# Side-chain recognition between a nanobody and an acylphosphatase

Target, an acylphosphatase from Lactobacillaceae: MRTVALTVFGRVQGVGFRYATKIAADQCDVNGIVRNLLNGAVYIEASGASAKIAKFIGKIKQSPTPYGKVTRIDLVDLQPKHYTDFRITN

Starting nanobody, with residues numbered sequentially along the chain: QVQLQESGGGLVQAGGSLRLSCAASERLFSDYSVGWFRQAPGREREFLAQIGWSDNIRYYAESVKDRTTISRDNAKNTVYLEMNNLNADDTGIYFCAALEGGYTSRPEDYAYWGQGTQVTVSS

All structures and outcomes here were computed by a predictive model, not measured, and real binding may differ.

1. The nanobody edit N56D reduced predicted binding. In CDR2, N56 had rested against target T71, hydrogen-bonded to its backbone and paired main chain to main chain with target I73. The variant could not be placed reliably. Aspartate adds a charge and lacks asparagine's side-chain hydrogen-bond donor, either of which may have mattered.

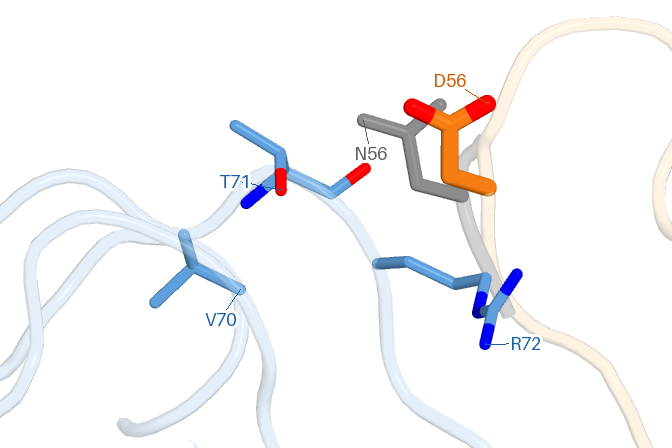
N56D on the parent's pose near target V70, T71 and R72, with the old side chain gray, the new one orange and target residues blue. These views use one predicted model apiece and draw its polar contacts as dashes; only those that persist from model to model count as bonds in the text.

2. R58L improved predicted binding, and the variant became the parent sequence. Leucine preserved this CDR2 position's contact with target R72 and its backbone bonds to target I73 and L75, while removing a probable repulsion between arginines. Elsewhere, nanobody Y59 bonded to target R2 and nanobody Y103 reached target I57 and K61, although N56 stopped resting against target T71.

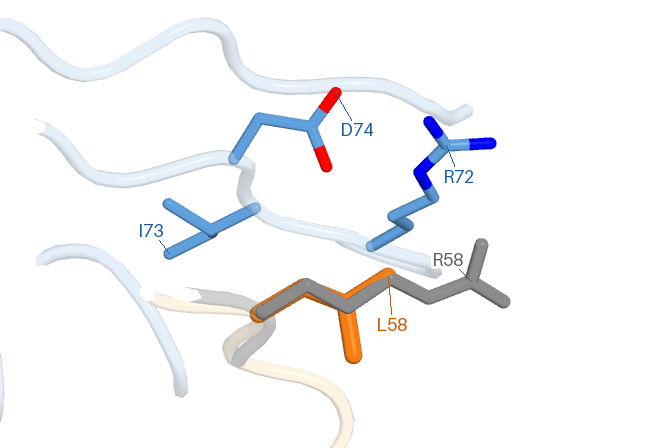
R58L beside target R72, I73 and D74.

3. With I57V, predicted binding fell sharply. The nanobody's I57, in CDR2, had nestled among target K61, I73 and L75, whereas the valine variant yielded no dependable complex. Valine is only one carbon smaller, which suggests that this largely nonpolar site needed to be well filled.

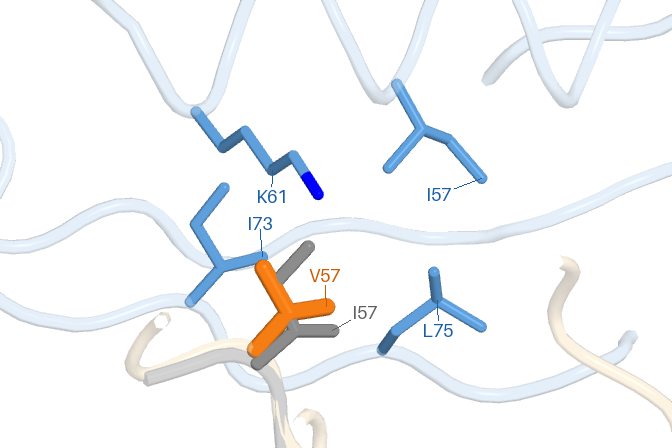
I57V among target I57, K61, I73 and L75.

4. N56V left predicted binding essentially unchanged, and the parent sequence was retained. Valine traded the hydrogen bond to target T71 for nonpolar contact with target T71 and I73, keeping the backbone pairing. Nanobody Y59 and Y103 lost their bonds to target R2, and Y103 left target I57. Gains and losses may have cancelled.

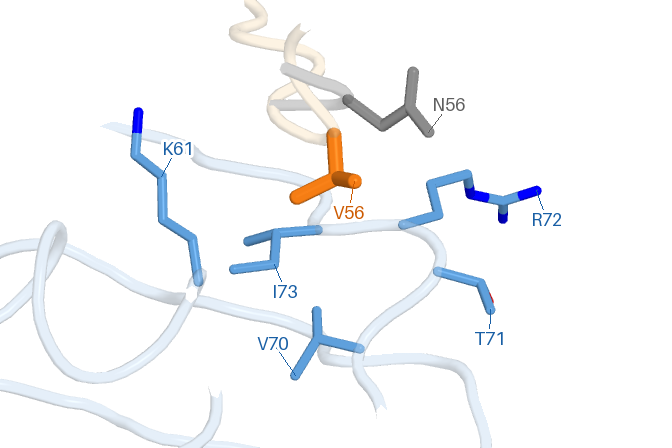
N56V near target V70, T71 and I73.

5. Predicted binding improved with N56I, which was carried forward. Isoleucine also gave up the bond to target T71 and kept the backbone pairing, but it lay against target K61, V70 and T71. Its extra reach over valine probably made a better nonpolar fit. Nanobody K65 gained contact with target D74, while Y59 lost its bond to target R2 and Y103 left target I57 and K61.

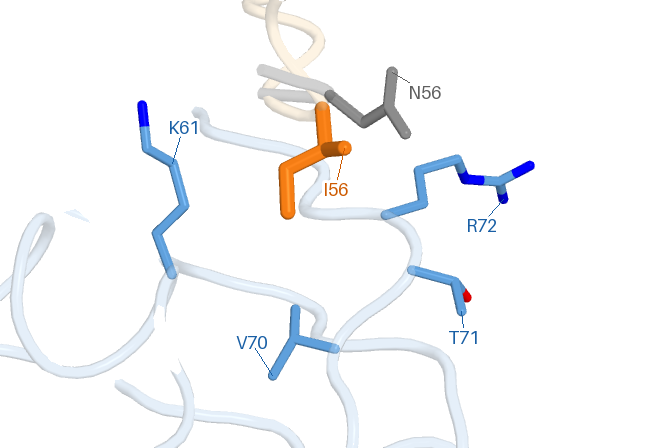
N56I near target K61, V70 and T71.

6. L99G greatly reduced predicted binding. L99, in CDR3, had made no persistent contact with the target, yet the variant could not be positioned with confidence. The contacts offered no explanation, although an effect on the loop's shape was possible.

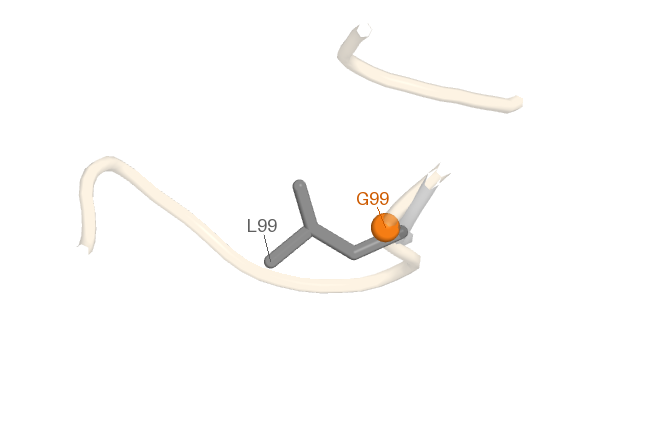
L99G on the parent's pose, with no target residue close enough to draw.

7. F29S improved predicted binding and entered the parent sequence. Neither side chain at this CDR1 position consistently touched the target. Nanobody Y103 regained its hydrogen bond to target K61, so the benefit was presumably indirect, by a route the contacts did not reveal.

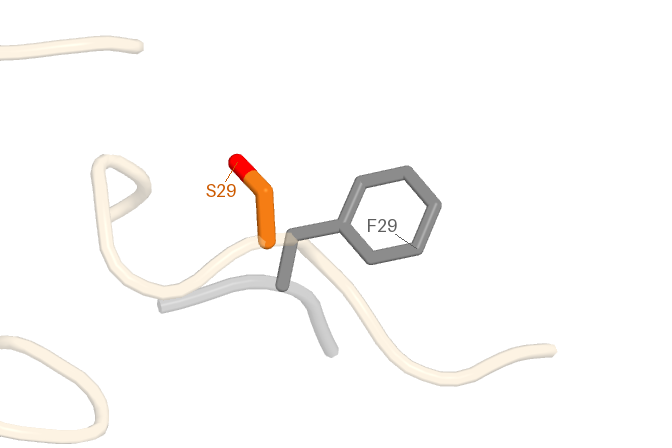
F29S, with no target residue close enough to draw.

8. I56S caused a large reduction in predicted binding. Serine maintained the backbone bond to target I73 but lost isoleucine's contacts with target K61, V70 and T71. A small polar side chain apparently left too much of this patch uncovered.

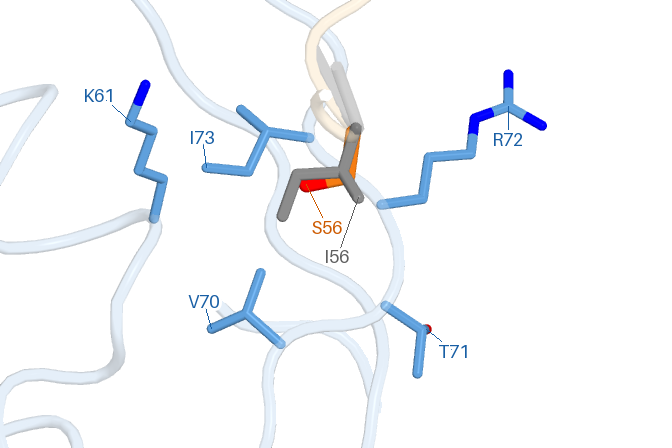
I56S near target K61, V70, T71 and I73.

9. Predicted binding dropped steeply with L58V. The backbone bonds to target I73 and L75 survived, but valine no longer touched target R72, probably because it was too short. Nanobody I57 also lost contact with target K61, and Y103 lost its bonds to target R2 and K61.

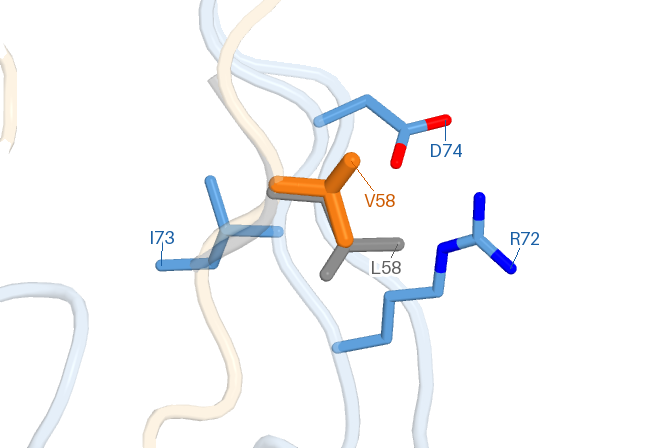
L58V beside target R72, I73 and D74.

10. Y59R strongly reduced predicted binding. The CDR2 tyrosine had lain against target L75 and D77 and hydrogen-bonded to the latter. Arginine still touched L75 and formed a salt bridge with D77, but its charge sat near target R2, a likely repulsion. Nanobody Y60 gained contact with target D74, while K65 lost its contact and salt bridge there, and Y103 lost its backbone bond to target R2.

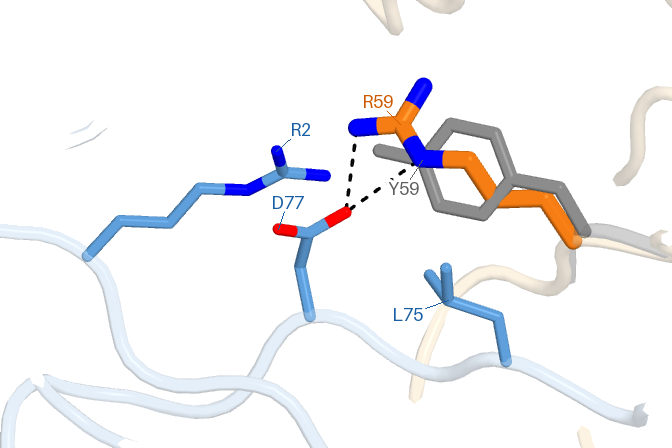
Y59R among target R2, L75 and D77.

11. Y59I also lowered predicted binding substantially. Isoleucine retained the contact with target L75 but neither touched nor bonded to target D77. Nanobody K65 parted from target D74, and Y103 from target L75. Nonpolar character alone seemed insufficient without tyrosine's length and hydroxyl group.

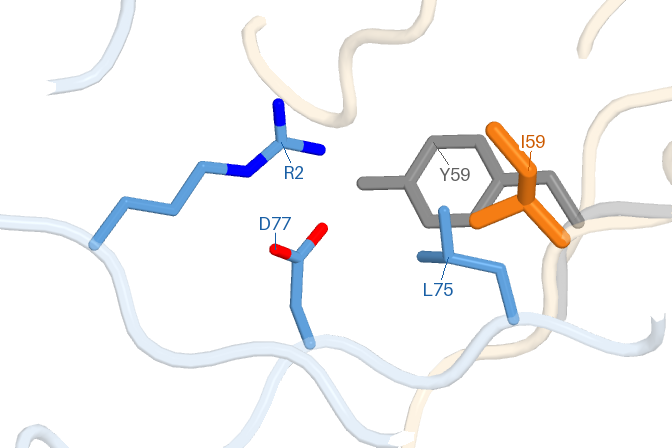
Y59I among target R2, L75 and D77.

12. L99G, now made in a parent sequence carrying S29, improved predicted binding and was kept. Position 99 had no lasting target contact before or after, and nanobody Y103 lost its bond to target K61, so the contacts did not explain the gain. Only F29S distinguished this variant from variant 6. The two positions may have been coupled, or the prediction may have been unstable for this edit.

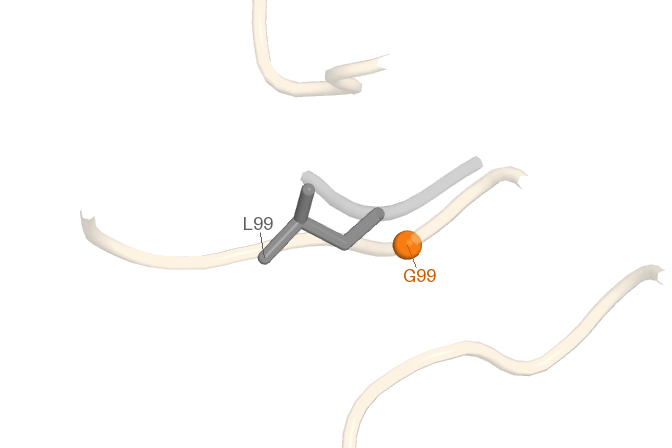
L99G, with no target residue close enough to draw.

13. With I57P, predicted binding was greatly reduced. The nanobody isoleucine's fit against target K61, I73 and L75 gave way to a complex too uncertain to interpret. Like valine, proline probably filled the site poorly, and its ring may also have distorted the backbone between residues paired with the target strand.

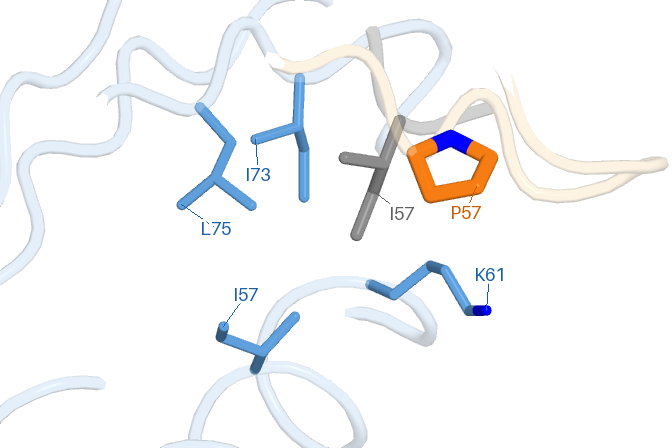
I57P on the parent's pose, among target I57, K61, I73 and L75.

14. I56Y markedly reduced predicted binding. Tyrosine kept isoleucine's contacts, additionally touched target R72 and hydrogen-bonded to the backbone of target K61. Nanobody K65, however, lost its contact and salt bridge with target D74. The ring may have been too bulky to sit here without disturbing the wider interface.

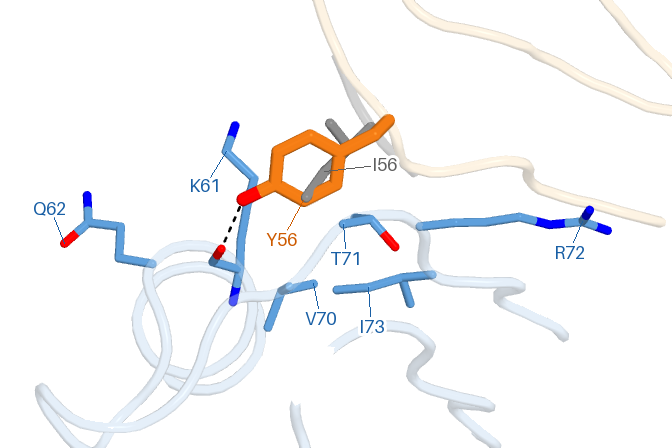
I56Y near target K61, V70, T71 and R72.

15. Y103F reduced predicted binding. In CDR3, Y103 had touched target L75 and made a hydrogen bond to target R2 involving the backbone, but phenylalanine kept only the L75 contact. The salt bridge from nanobody D55 to target K61 also disappeared, as did I56's contact with target V70. The hydroxyl may have helped to hold the nanobody in position.

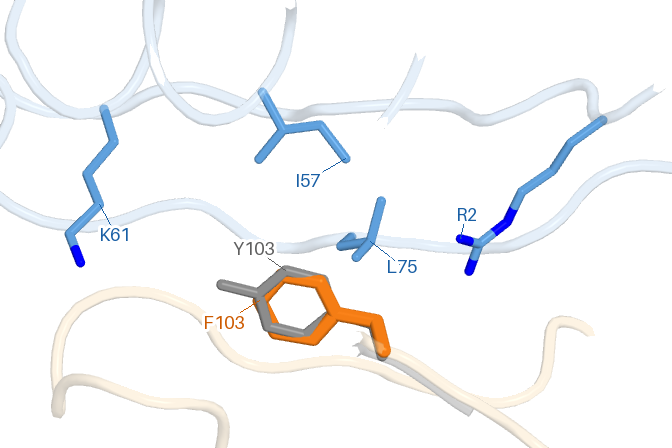
Y103F near target R2, K61 and L75.

16. A large fall in predicted binding followed Y59N. Tyrosine had spanned target L75 and D77, whereas the asparagine variant gave no trustworthy binding geometry. Asparagine can form hydrogen bonds, but it probably lacked the ring's reach and nonpolar surface.

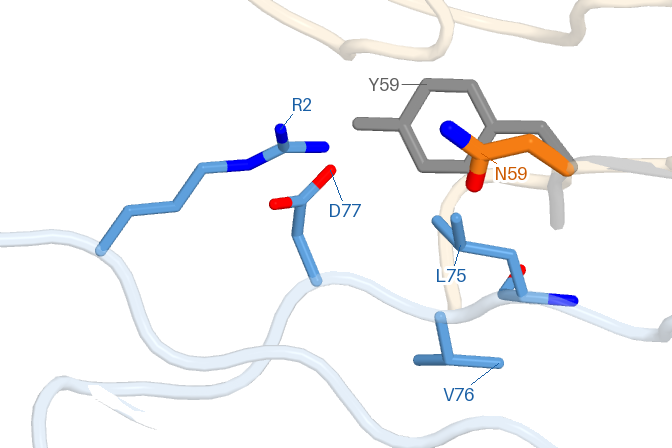
Y59N on the parent's pose, near target R2, L75 and D77.

17. Predicted binding was about the same with L58Y, and leucine stayed in the parent sequence. Tyrosine preserved the contact with target R72 and the backbone bonds to target I73 and L75. Nanobody Y103 gained contact with target I57, while K65 no longer rested against target D74. Either uncharged side chain seemed long enough to serve.

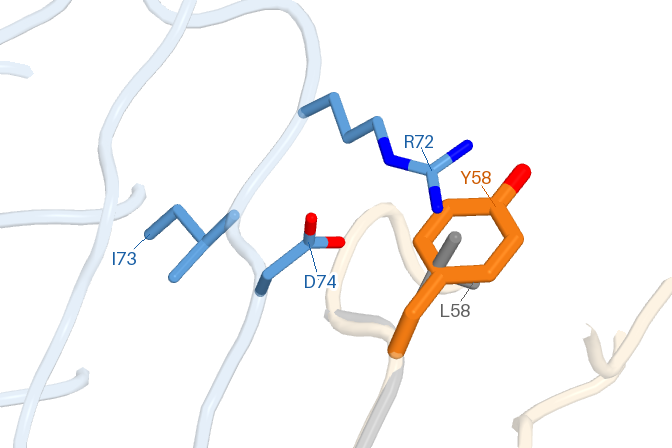
L58Y beside target R72, I73 and D74.

18. I56F reduced predicted binding by a wide margin. Phenylalanine retained the contacts with target K61, V70 and T71 and the backbone bond to target I73, and it also reached target R72. No lost contact accounted for the result, but the parallel with tyrosine suggested that an aromatic ring fitted this site poorly.

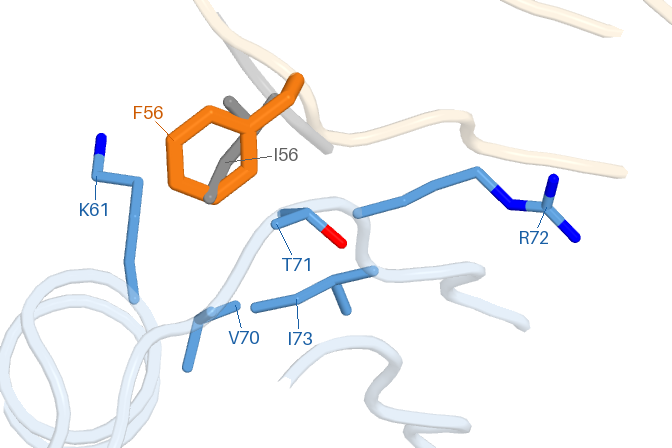
I56F near target K61, V70, T71 and R72.

The best design was variant 12, which combined F29S, N56I, R58L and L99G. Its modelled interface was confident, and its predicted binding was much improved over the start.

Final nanobody: QVQLQESGGGLVQAGGSLRLSCAASERLSSDYSVGWFRQAPGREREFLAQIGWSDIILYYAESVKDRTTISRDNAKNTVYLEMNNLNADDTGIYFCAAGEGGYTSRPEDYAYWGQGTQVTVSS

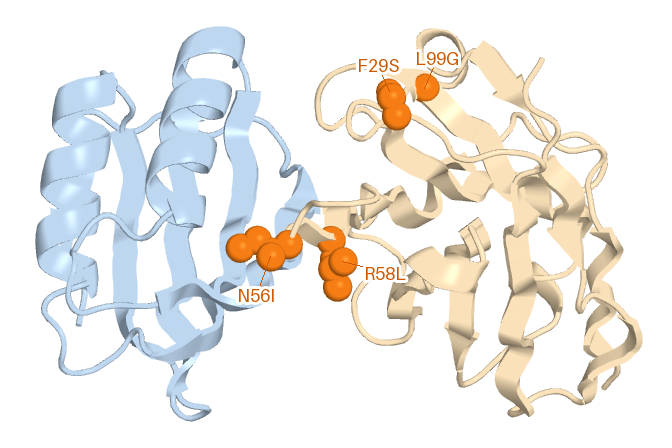
The final complex, with the target pale blue, the nanobody pale orange and side chains that differ from the start as orange spheres.

For this target, the predictions favored a binder that paired its backbone with the strand at target I73 and L75, here through nanobody positions 56, 58 and 60. Flanking contacts came from nanobody D55 and K65, salt-bridged to target K61 and D74, and from E62 and K65 against target V76, although none of these was edited. Away from the interface, the predictions favored S29, and G99 only alongside it, for reasons that remained unclear.

Along the paired segment, the predictions favored closely matched side chains. Nanobody position 56 did best with a medium-sized aliphatic residue, isoleucine, against target K61, V70 and T71. Position 57 needed isoleucine's bulk against target K61, I73 and L75. Position 58 suited an uncharged side chain long enough to reach target R72, either leucine or tyrosine. Tyrosine, with both a ring and a hydroxyl, was preferred at 59 for target L75 and D77, and at 103 for target R2 and L75. The choices to avoid, by these predictions, were aspartate, serine or an aromatic ring at 56, valine or proline at 57, short side chains at 58 or 59, loss of the hydroxyl at 103, and positive charge facing target R72 or R2.